Mutations in a minibinder against a Leptospira thioesterase domain-containing protein

The binder covered a surface of the target made of a short helix, the loops nearby and part of the neighboring strands, a patch that mixed nonpolar side chains with lysine and arginine. The target was a thioesterase domain-containing protein from an unclassified Leptospira, possibly one domain of the full protein. All structures and changes in binding described here were computed, and none was measured.

Target: MEIWKPVKNLPYKMCFGCGGANEVGLKMEFESNGKQVRSFTHIPQHLAGWSNLAHGGVLATILDETMAWAAIYLERSYILTKKMSVEFLKPVFVGDKLETRGHIIQKISNKEVSVYAEIKNEQGTIVAKSDGIIALFTPESIRKFGFLEEDYLVDFERVVLNQ

Starting binder, 81 residues: GEIDFELIKELLKEYGVKVYVDKDGDFYFKFDPEVFNYSSEERQKLAEAMEKFIEQLAKAGLIDEDDKEDFLTMVPGALAQ

Computed backbone of the complex, before any changes:
Amino acid sequence: MEIWKPVKNLPYKMCFGCGGANEVGLKMEFESNGKQVRSFTHIPQHLAGWSNLAHGGVLATILDETMAWAAIYLERSYILTKKMSVEFLKPVFVGDKLETRGHIIQKISNKEVSVYAEIKNEQGTIVAKSDGIIALFTPESIRKFGFLEEDYLVDFERVVLNQ
Amino acid sequence: GEIDFELIKELLKEYGVKVYVDKDGDFYFKFDPEVFNYSSEERQKLAEAMEKFIEQLAKAGLIDEDDKEDFLTMVPGALAQ
């Protein structure tokens, strides 16, 4: 029996994927068992693609967010996605209940990991999957390229990186 | 001269990016928040100018390969957000 613990995030984030304060976003929340991260989501009507299908870009966002949180949580690092590949395997409809899991395939270097994620439906079928390359940055490194505010970085380190 | 840091620093400043060097010789960038409202064309021009500056710093030995790699990765990440 696996043990899954909540992964902490900042409550005021506006990220389209994981931002709790983004009223039109996915509001993804994650758990981890120390090897993987997972999230349970469904596709709201306003994020439909063709007809009643989930938009492929939304599925890609779910996968990217999951790969990102695998790197953030398991490497305790700031990250940027450098590259991702997505495969859409089965149709996904608005309202489908989805479980997405992600894990690190390989630590390529101190600065890069390769990561995998997959989305499963309620029947346990993999409906989409991804792999990607994620760059890792230390608190010192991210500050040299000052595109994020110091107050945010302090909060993120306290709540997320040091959880 | 061969390295025209002052010209490139002034170009970056016109695009809203200031460059700092701390007491240990480490280079830092600071972005005016308005940069994140630029058009795609403006962001691309800024990205190209920043990449050129970073490569020239590395060639002159003013930043190491670790900082060069980090900076070059963060240019598209910051300017595509």

The binder's second strand ran along target residues R143 to F147. Its fourth helix crossed from target K111 over F137 and L80 to F145 and F147. Each design made one mutation in the binder and was compared with the reference, the best design up to that point, initially the starting sequence.

Design 1. Y28W changed a tyrosine in the binder's second strand that lay against target R143 and K144. The design scored above the starting sequence and became the reference. Tryptophan kept both partners, and the backbone hydrogen bond to target G146 moved from binder F29 to F31. The larger ring probably covered more of the long aliphatic stems of the two basic side chains.

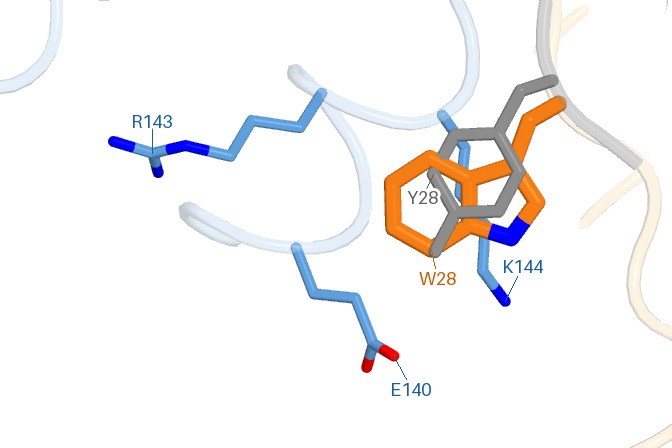
Y28W beside target E140, R143 and K144, with the old side chain in gray, the new one in orange and target residues in blue. In every panel, a dashed line is a polar contact in that particular model; only those that persist from model to model count as bonds in the text.

Design 2. E69D shortened a glutamate in the fourth helix that touched target K111 and sat close to the like charge of target E112. The design scored level with the reference, which was kept. Aspartate formed a salt bridge with K111, while binder D66 traded its packing against that lysine for a backbone hydrogen bond. The contacts around K111 seemed to have been rearranged for no net gain.

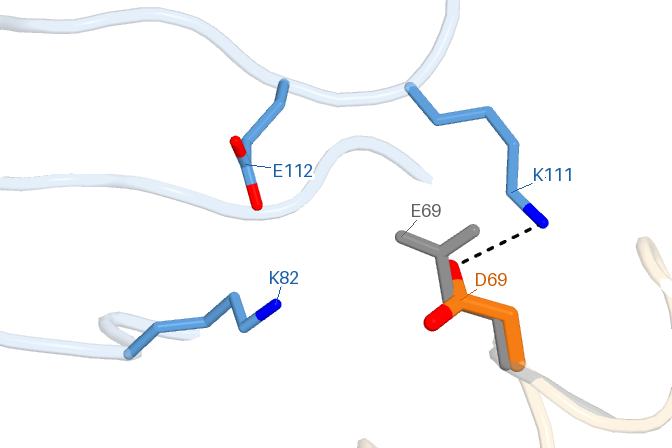
E69D with target K82, K111 and E112.

Design 3. V75P replaced a fourth-helix valine that rested on target F145. This design scored far below the reference. The complex could not be modelled with confidence, so there were no new contacts to read. Proline lacks the amide hydrogen that a helix needs, and it may have distorted the segment facing F145.

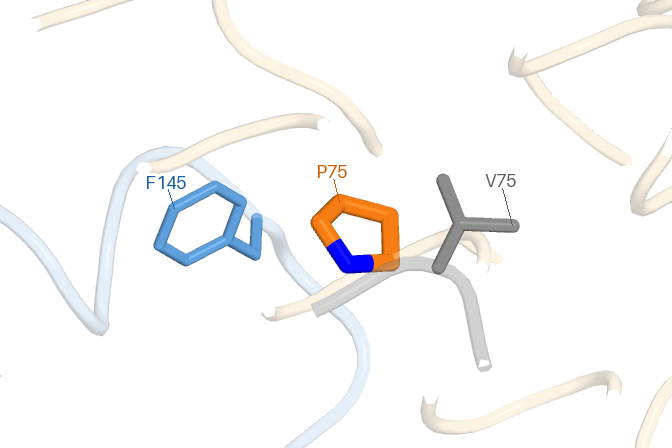
V75P with target F145.

Design 4. F71M exchanged a fourth-helix phenylalanine, in contact with target K144 and F145, for a flexible nonpolar chain. The score fell far below the reference. Methionine still reached F145 but no longer K144, and binder D67 lost its salt bridge to that lysine. The rigid ring had probably both covered F145 and held K144 where the aspartate could meet it.

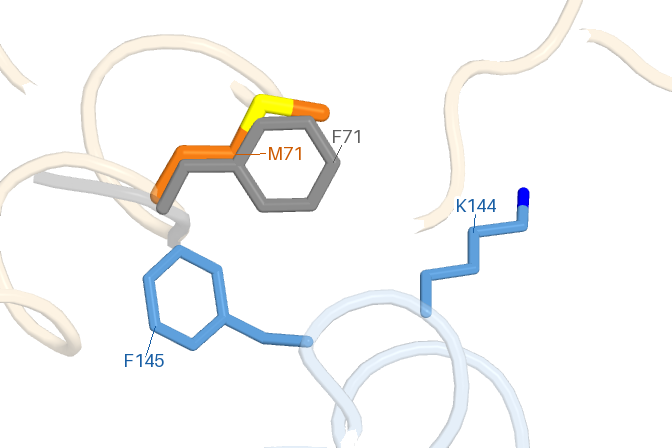
F71M with target K144 and F145.

Design 5. F31Y added a hydroxyl to a second-strand residue that touched target F145, G146 and F147 and made a backbone hydrogen bond to G146. It scored far below the reference, and no reliable binding arrangement emerged. One plausible explanation was that the hydroxyl pointed into a tight, nonpolar space with no hydrogen-bonding partner.

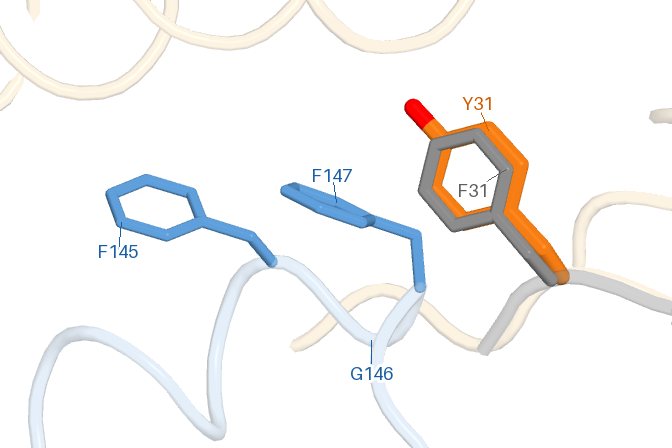
F31Y with target F145, G146 and F147.

Design 6. G77R put a long, charged side chain on a fourth-helix glycine that had only grazed target L80. The score was essentially unchanged, and the mutation was not kept. Arginine leaned against L80 and hydrogen-bonded to the backbone of target T81. The cost of placing a positive charge near target K82 may have cancelled the value of these contacts.

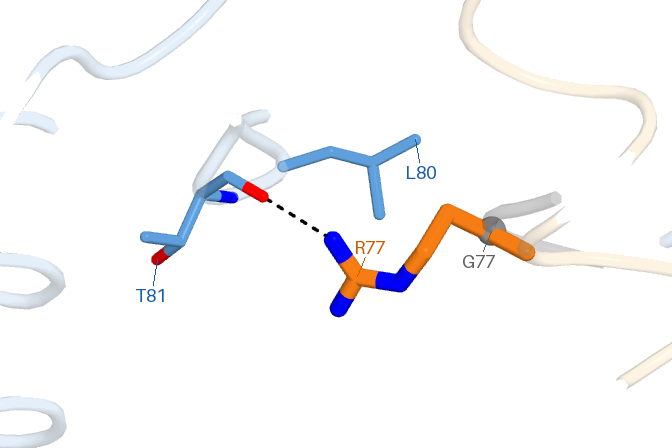
G77R with target L80 and T81.

Design 7. D67Y substituted an aromatic ring for a fourth-helix aspartate that formed a salt bridge with target K144. The result was a score far below the reference. Tyrosine lay against K144 and F145, and binder D70 and V75 picked up contacts, but binder F29, F31 and M50 all lost touch with F145. Besides removing the charge pair, the ring appeared to have disturbed the way F145 sat in the binder.

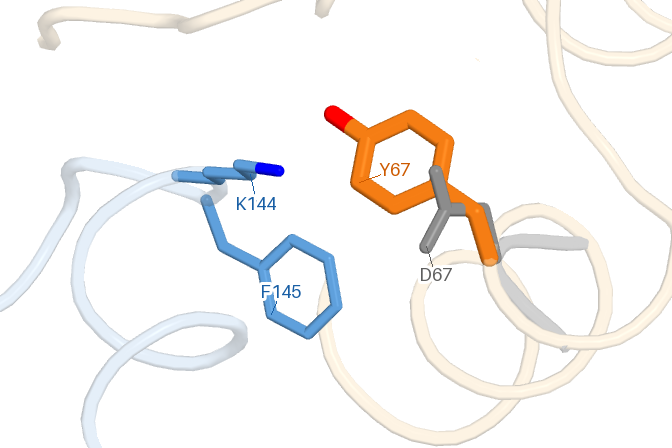
D67Y with target K144 and F145.

Design 8. A78V enlarged an alanine near the end of the fourth helix that touched target F147. The design scored above the reference and replaced it, so Y28W/A78V was carried forward. Valine reached F145 as well as F147. Its extra methyl groups likely filled space beside the two rings, outweighing the contacts lost between binder F31 and target G146 and between binder M74 and target I142.

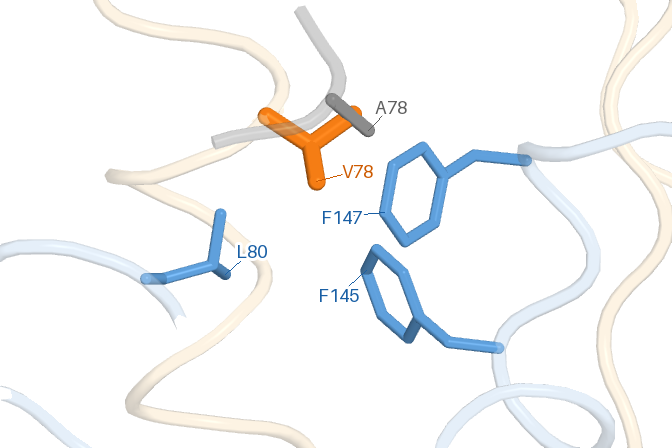
A78V with target L80, F145 and F147.

Design 9. M74K placed lysine at a fourth-helix position where methionine lay among target L80, F137 and F145. It came in far below the reference, without a trustworthy model of the complex. The two side chains were similar in length, so the likely problem was a charge buried among nonpolar residues.

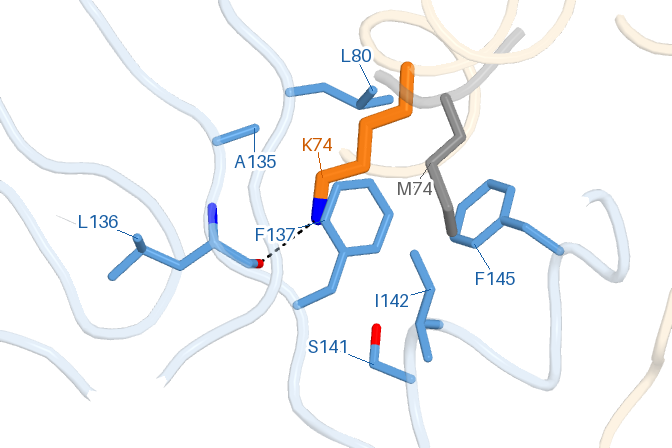
M74K with nearby target residues, including L80, F137, I142 and F145.

Design 10. N37S altered a residue in the binder's second helix that had no lasting contact with the target. The design scored about the same as the reference and was set aside. Serine did not engage the target either, as would be expected for an exchange of small polar residues outside the interface.

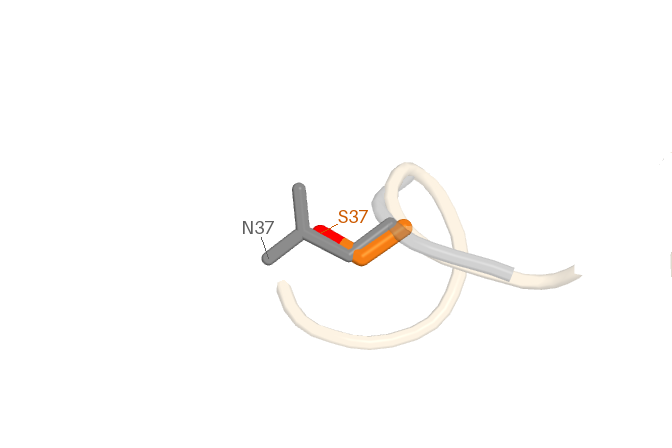
N37S, with no target residue near enough to be drawn.

Design 11. W28Q revisited the strand position where tryptophan covered target R143 and K144. The score dropped below the reference. Glutamine held on to K144 but lost R143. Tryptophan had outscored tyrosine and now glutamine, which suggested that a broad aromatic face suited this pair of basic residues.

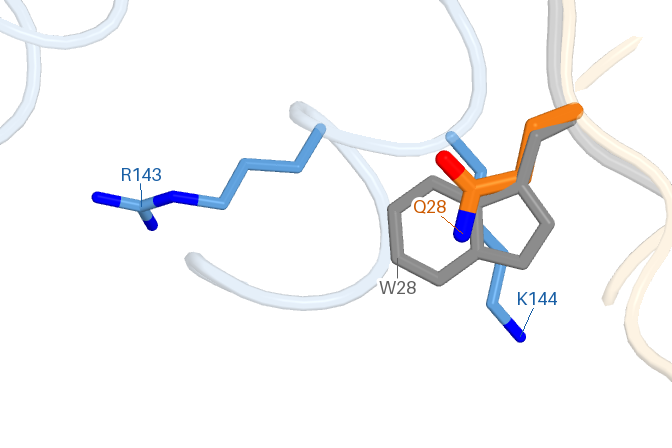
W28Q with target R143 and K144.

Design 12. V75W put the largest side chain in place of the binder valine next to target F145. This scored far below the reference. Tryptophan still touched F145, binder M74 regained target I142, and binder E69 came close to the like charge of target E112 again. These changes did not explain so large a drop, though the ring may have been too bulky for a space that fitted valine.

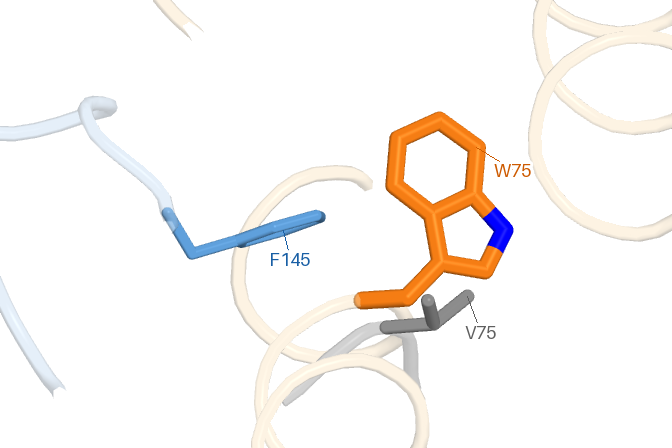
V75W with target F145.

Design 13. G77L introduced a branched nonpolar side chain at the binder glycine on the edge of target L80. The design scored above the reference, making Y28W/G77L/A78V the new reference. Leucine settled against target L80 and K82, and binder D66 gained a salt bridge with target K111. Arginine had also reached L80 without raising the score, so the benefit probably came from covering this patch without adding a charge.

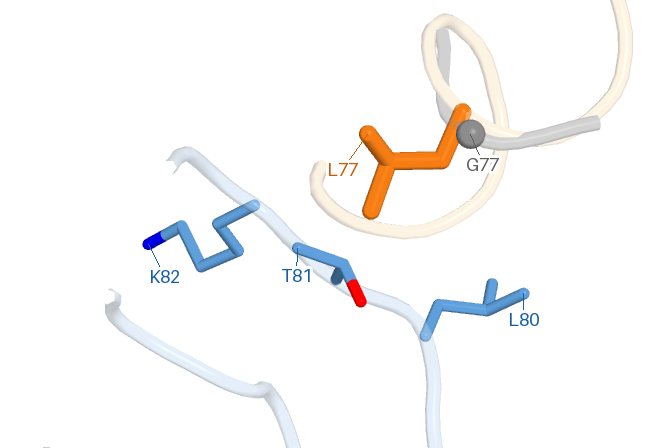
G77L with target L80, T81 and K82.

Design 14. F71K swapped the binder ring that lay against target K144 and F145 for a positively charged chain. Its score was far below the reference. Lysine made only glancing contact with either residue, and the salt bridge from binder D67 to K144 was lost, as it had been with methionine. The shared loss pointed to the missing ring, with repulsion from K144 a possible further cost.

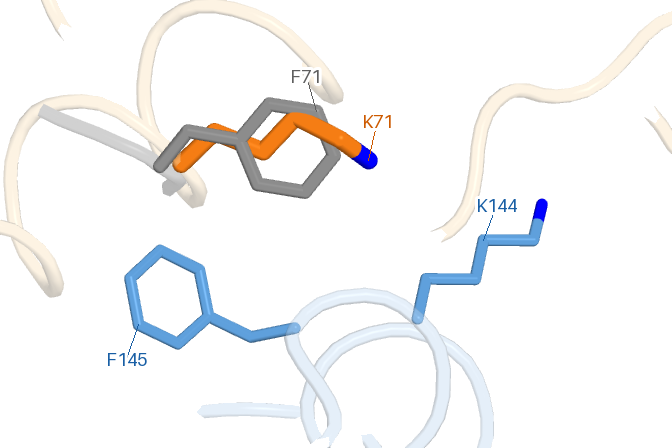
F71K with target K144 and F145.

Design 15. D26E lengthened a second-strand aspartate that touched target K144, formed a salt bridge with it and lay near the like charge of target E140. The design scored on a par with the reference, and aspartate was retained. Glutamate kept the packing and the salt bridge and was no longer close to E140. Either acid apparently served to pair with the lysine.

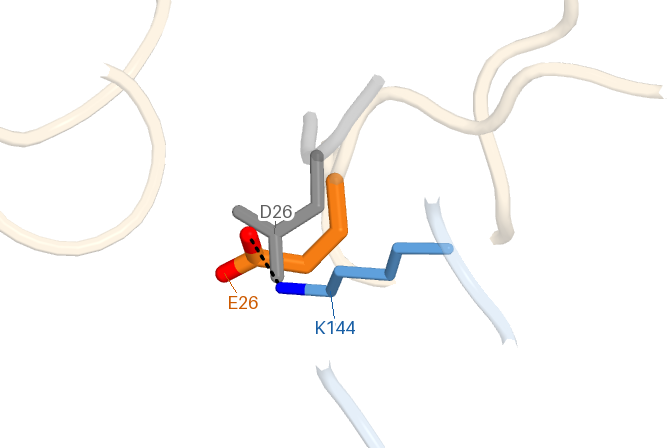
D26E with target K144.

Design 16. F31I put an aliphatic residue at the strand position that contacted target F145 and F147 and bonded through its backbone to G146. There was no appreciable change in score, and the reference stood. Isoleucine preserved these interactions and also touched G146. Taken with the tyrosine result, this suggested that the position needed a nonpolar side chain, though not necessarily a ring.

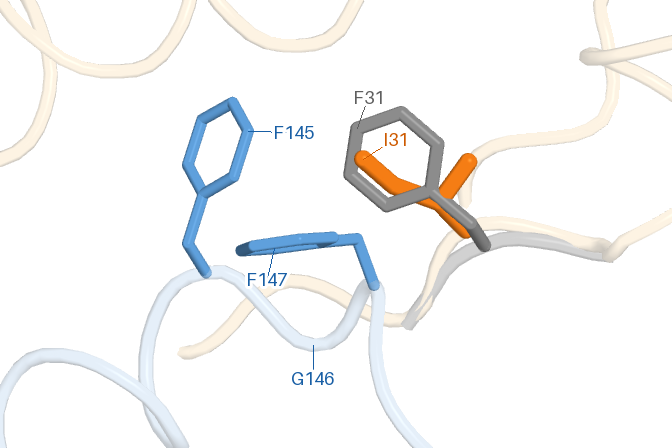
F31I with target F145, G146 and F147.

Design 17. L11K placed a charge in the binder's first helix, at a leucine with no consistent target contact. The score stayed close to the reference, which remained in place. Lysine also stayed clear of the target, which probably explained why the prediction was insensitive to it.

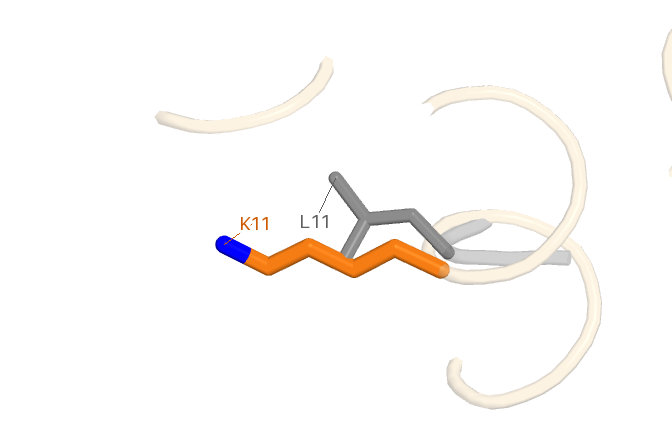
L11K, with no target residue close enough to be shown.

Design 18. M50S shortened a methionine in the binder's third helix that reached target F145. The design scored below the reference. Serine made no steady contact with the target. Binder F29, F31 and F36 gained contacts with target G146 or F147, but binder D66 lost its salt bridge to target K111 and D70 its hydrogen bond to target S141. Removing one wall of the pocket around F145 may have let the binder shift.

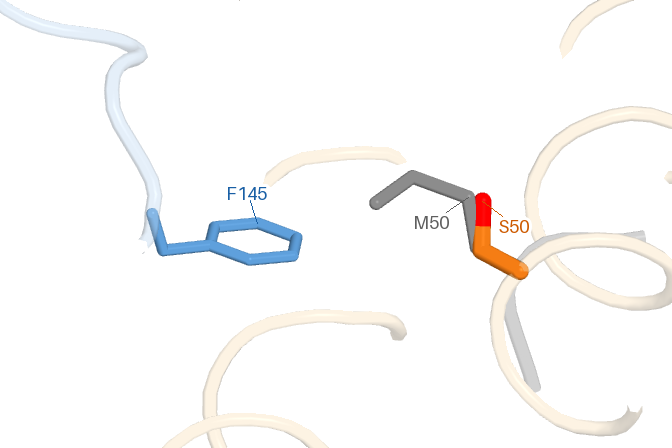
M50S with target F145.

The best design overall was design 13, carrying Y28W/G77L/A78V. It scored far above the starting sequence, and its interface was predicted with confidence.

Final binder: GEIDFELIKELLKEYGVKVYVDKDGDFWFKFDPEVFNYSSEERQKLAEAMEKFIEQLAKAGLIDEDDKEDFLTMVPLVLAQ

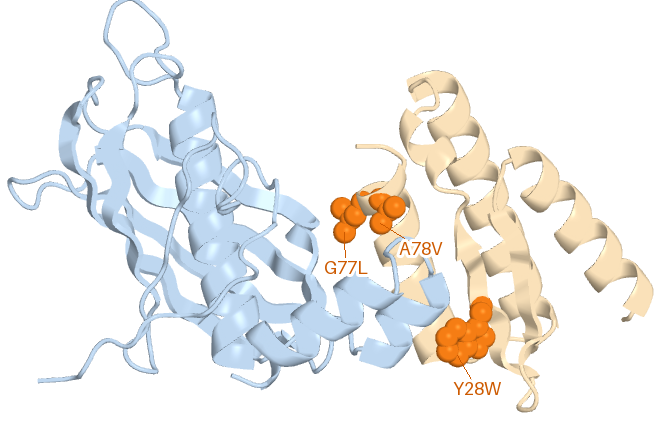
The whole final complex, with the target in pale blue, the binder in pale orange and the side chains that differ from the start as orange spheres.

The predictions favored a binder that enclosed target F145 in a close-fitting nonpolar pocket, built here from binder F29, F31, M50, F71, M74, V75 and V78. Position 71 did best with its aromatic ring, position 31 accepted phenylalanine or isoleucine, and positions 50 and 74 preferred methionine to the polar or charged replacement tried. Valine suited both 75 and 78. At the edges, the models rewarded a broad ring at 28 over target R143 and K144, and leucine at 77 against target L80 and K82.

Around this core, the favored design paired binder D26 and D67 with target K144, D66 and D70 with target K111, and K30 with target E149, while its second strand made backbone hydrogen bonds to target K144 and G146. Either acid was tolerated at 26 and 69. The changes to avoid, by these predictions, were lysine at 71 or 74, a hydroxyl on the ring at 31, proline or tryptophan at 75, a bulky ring in place of the acid at 67, and smaller polar residues at 28 or 50.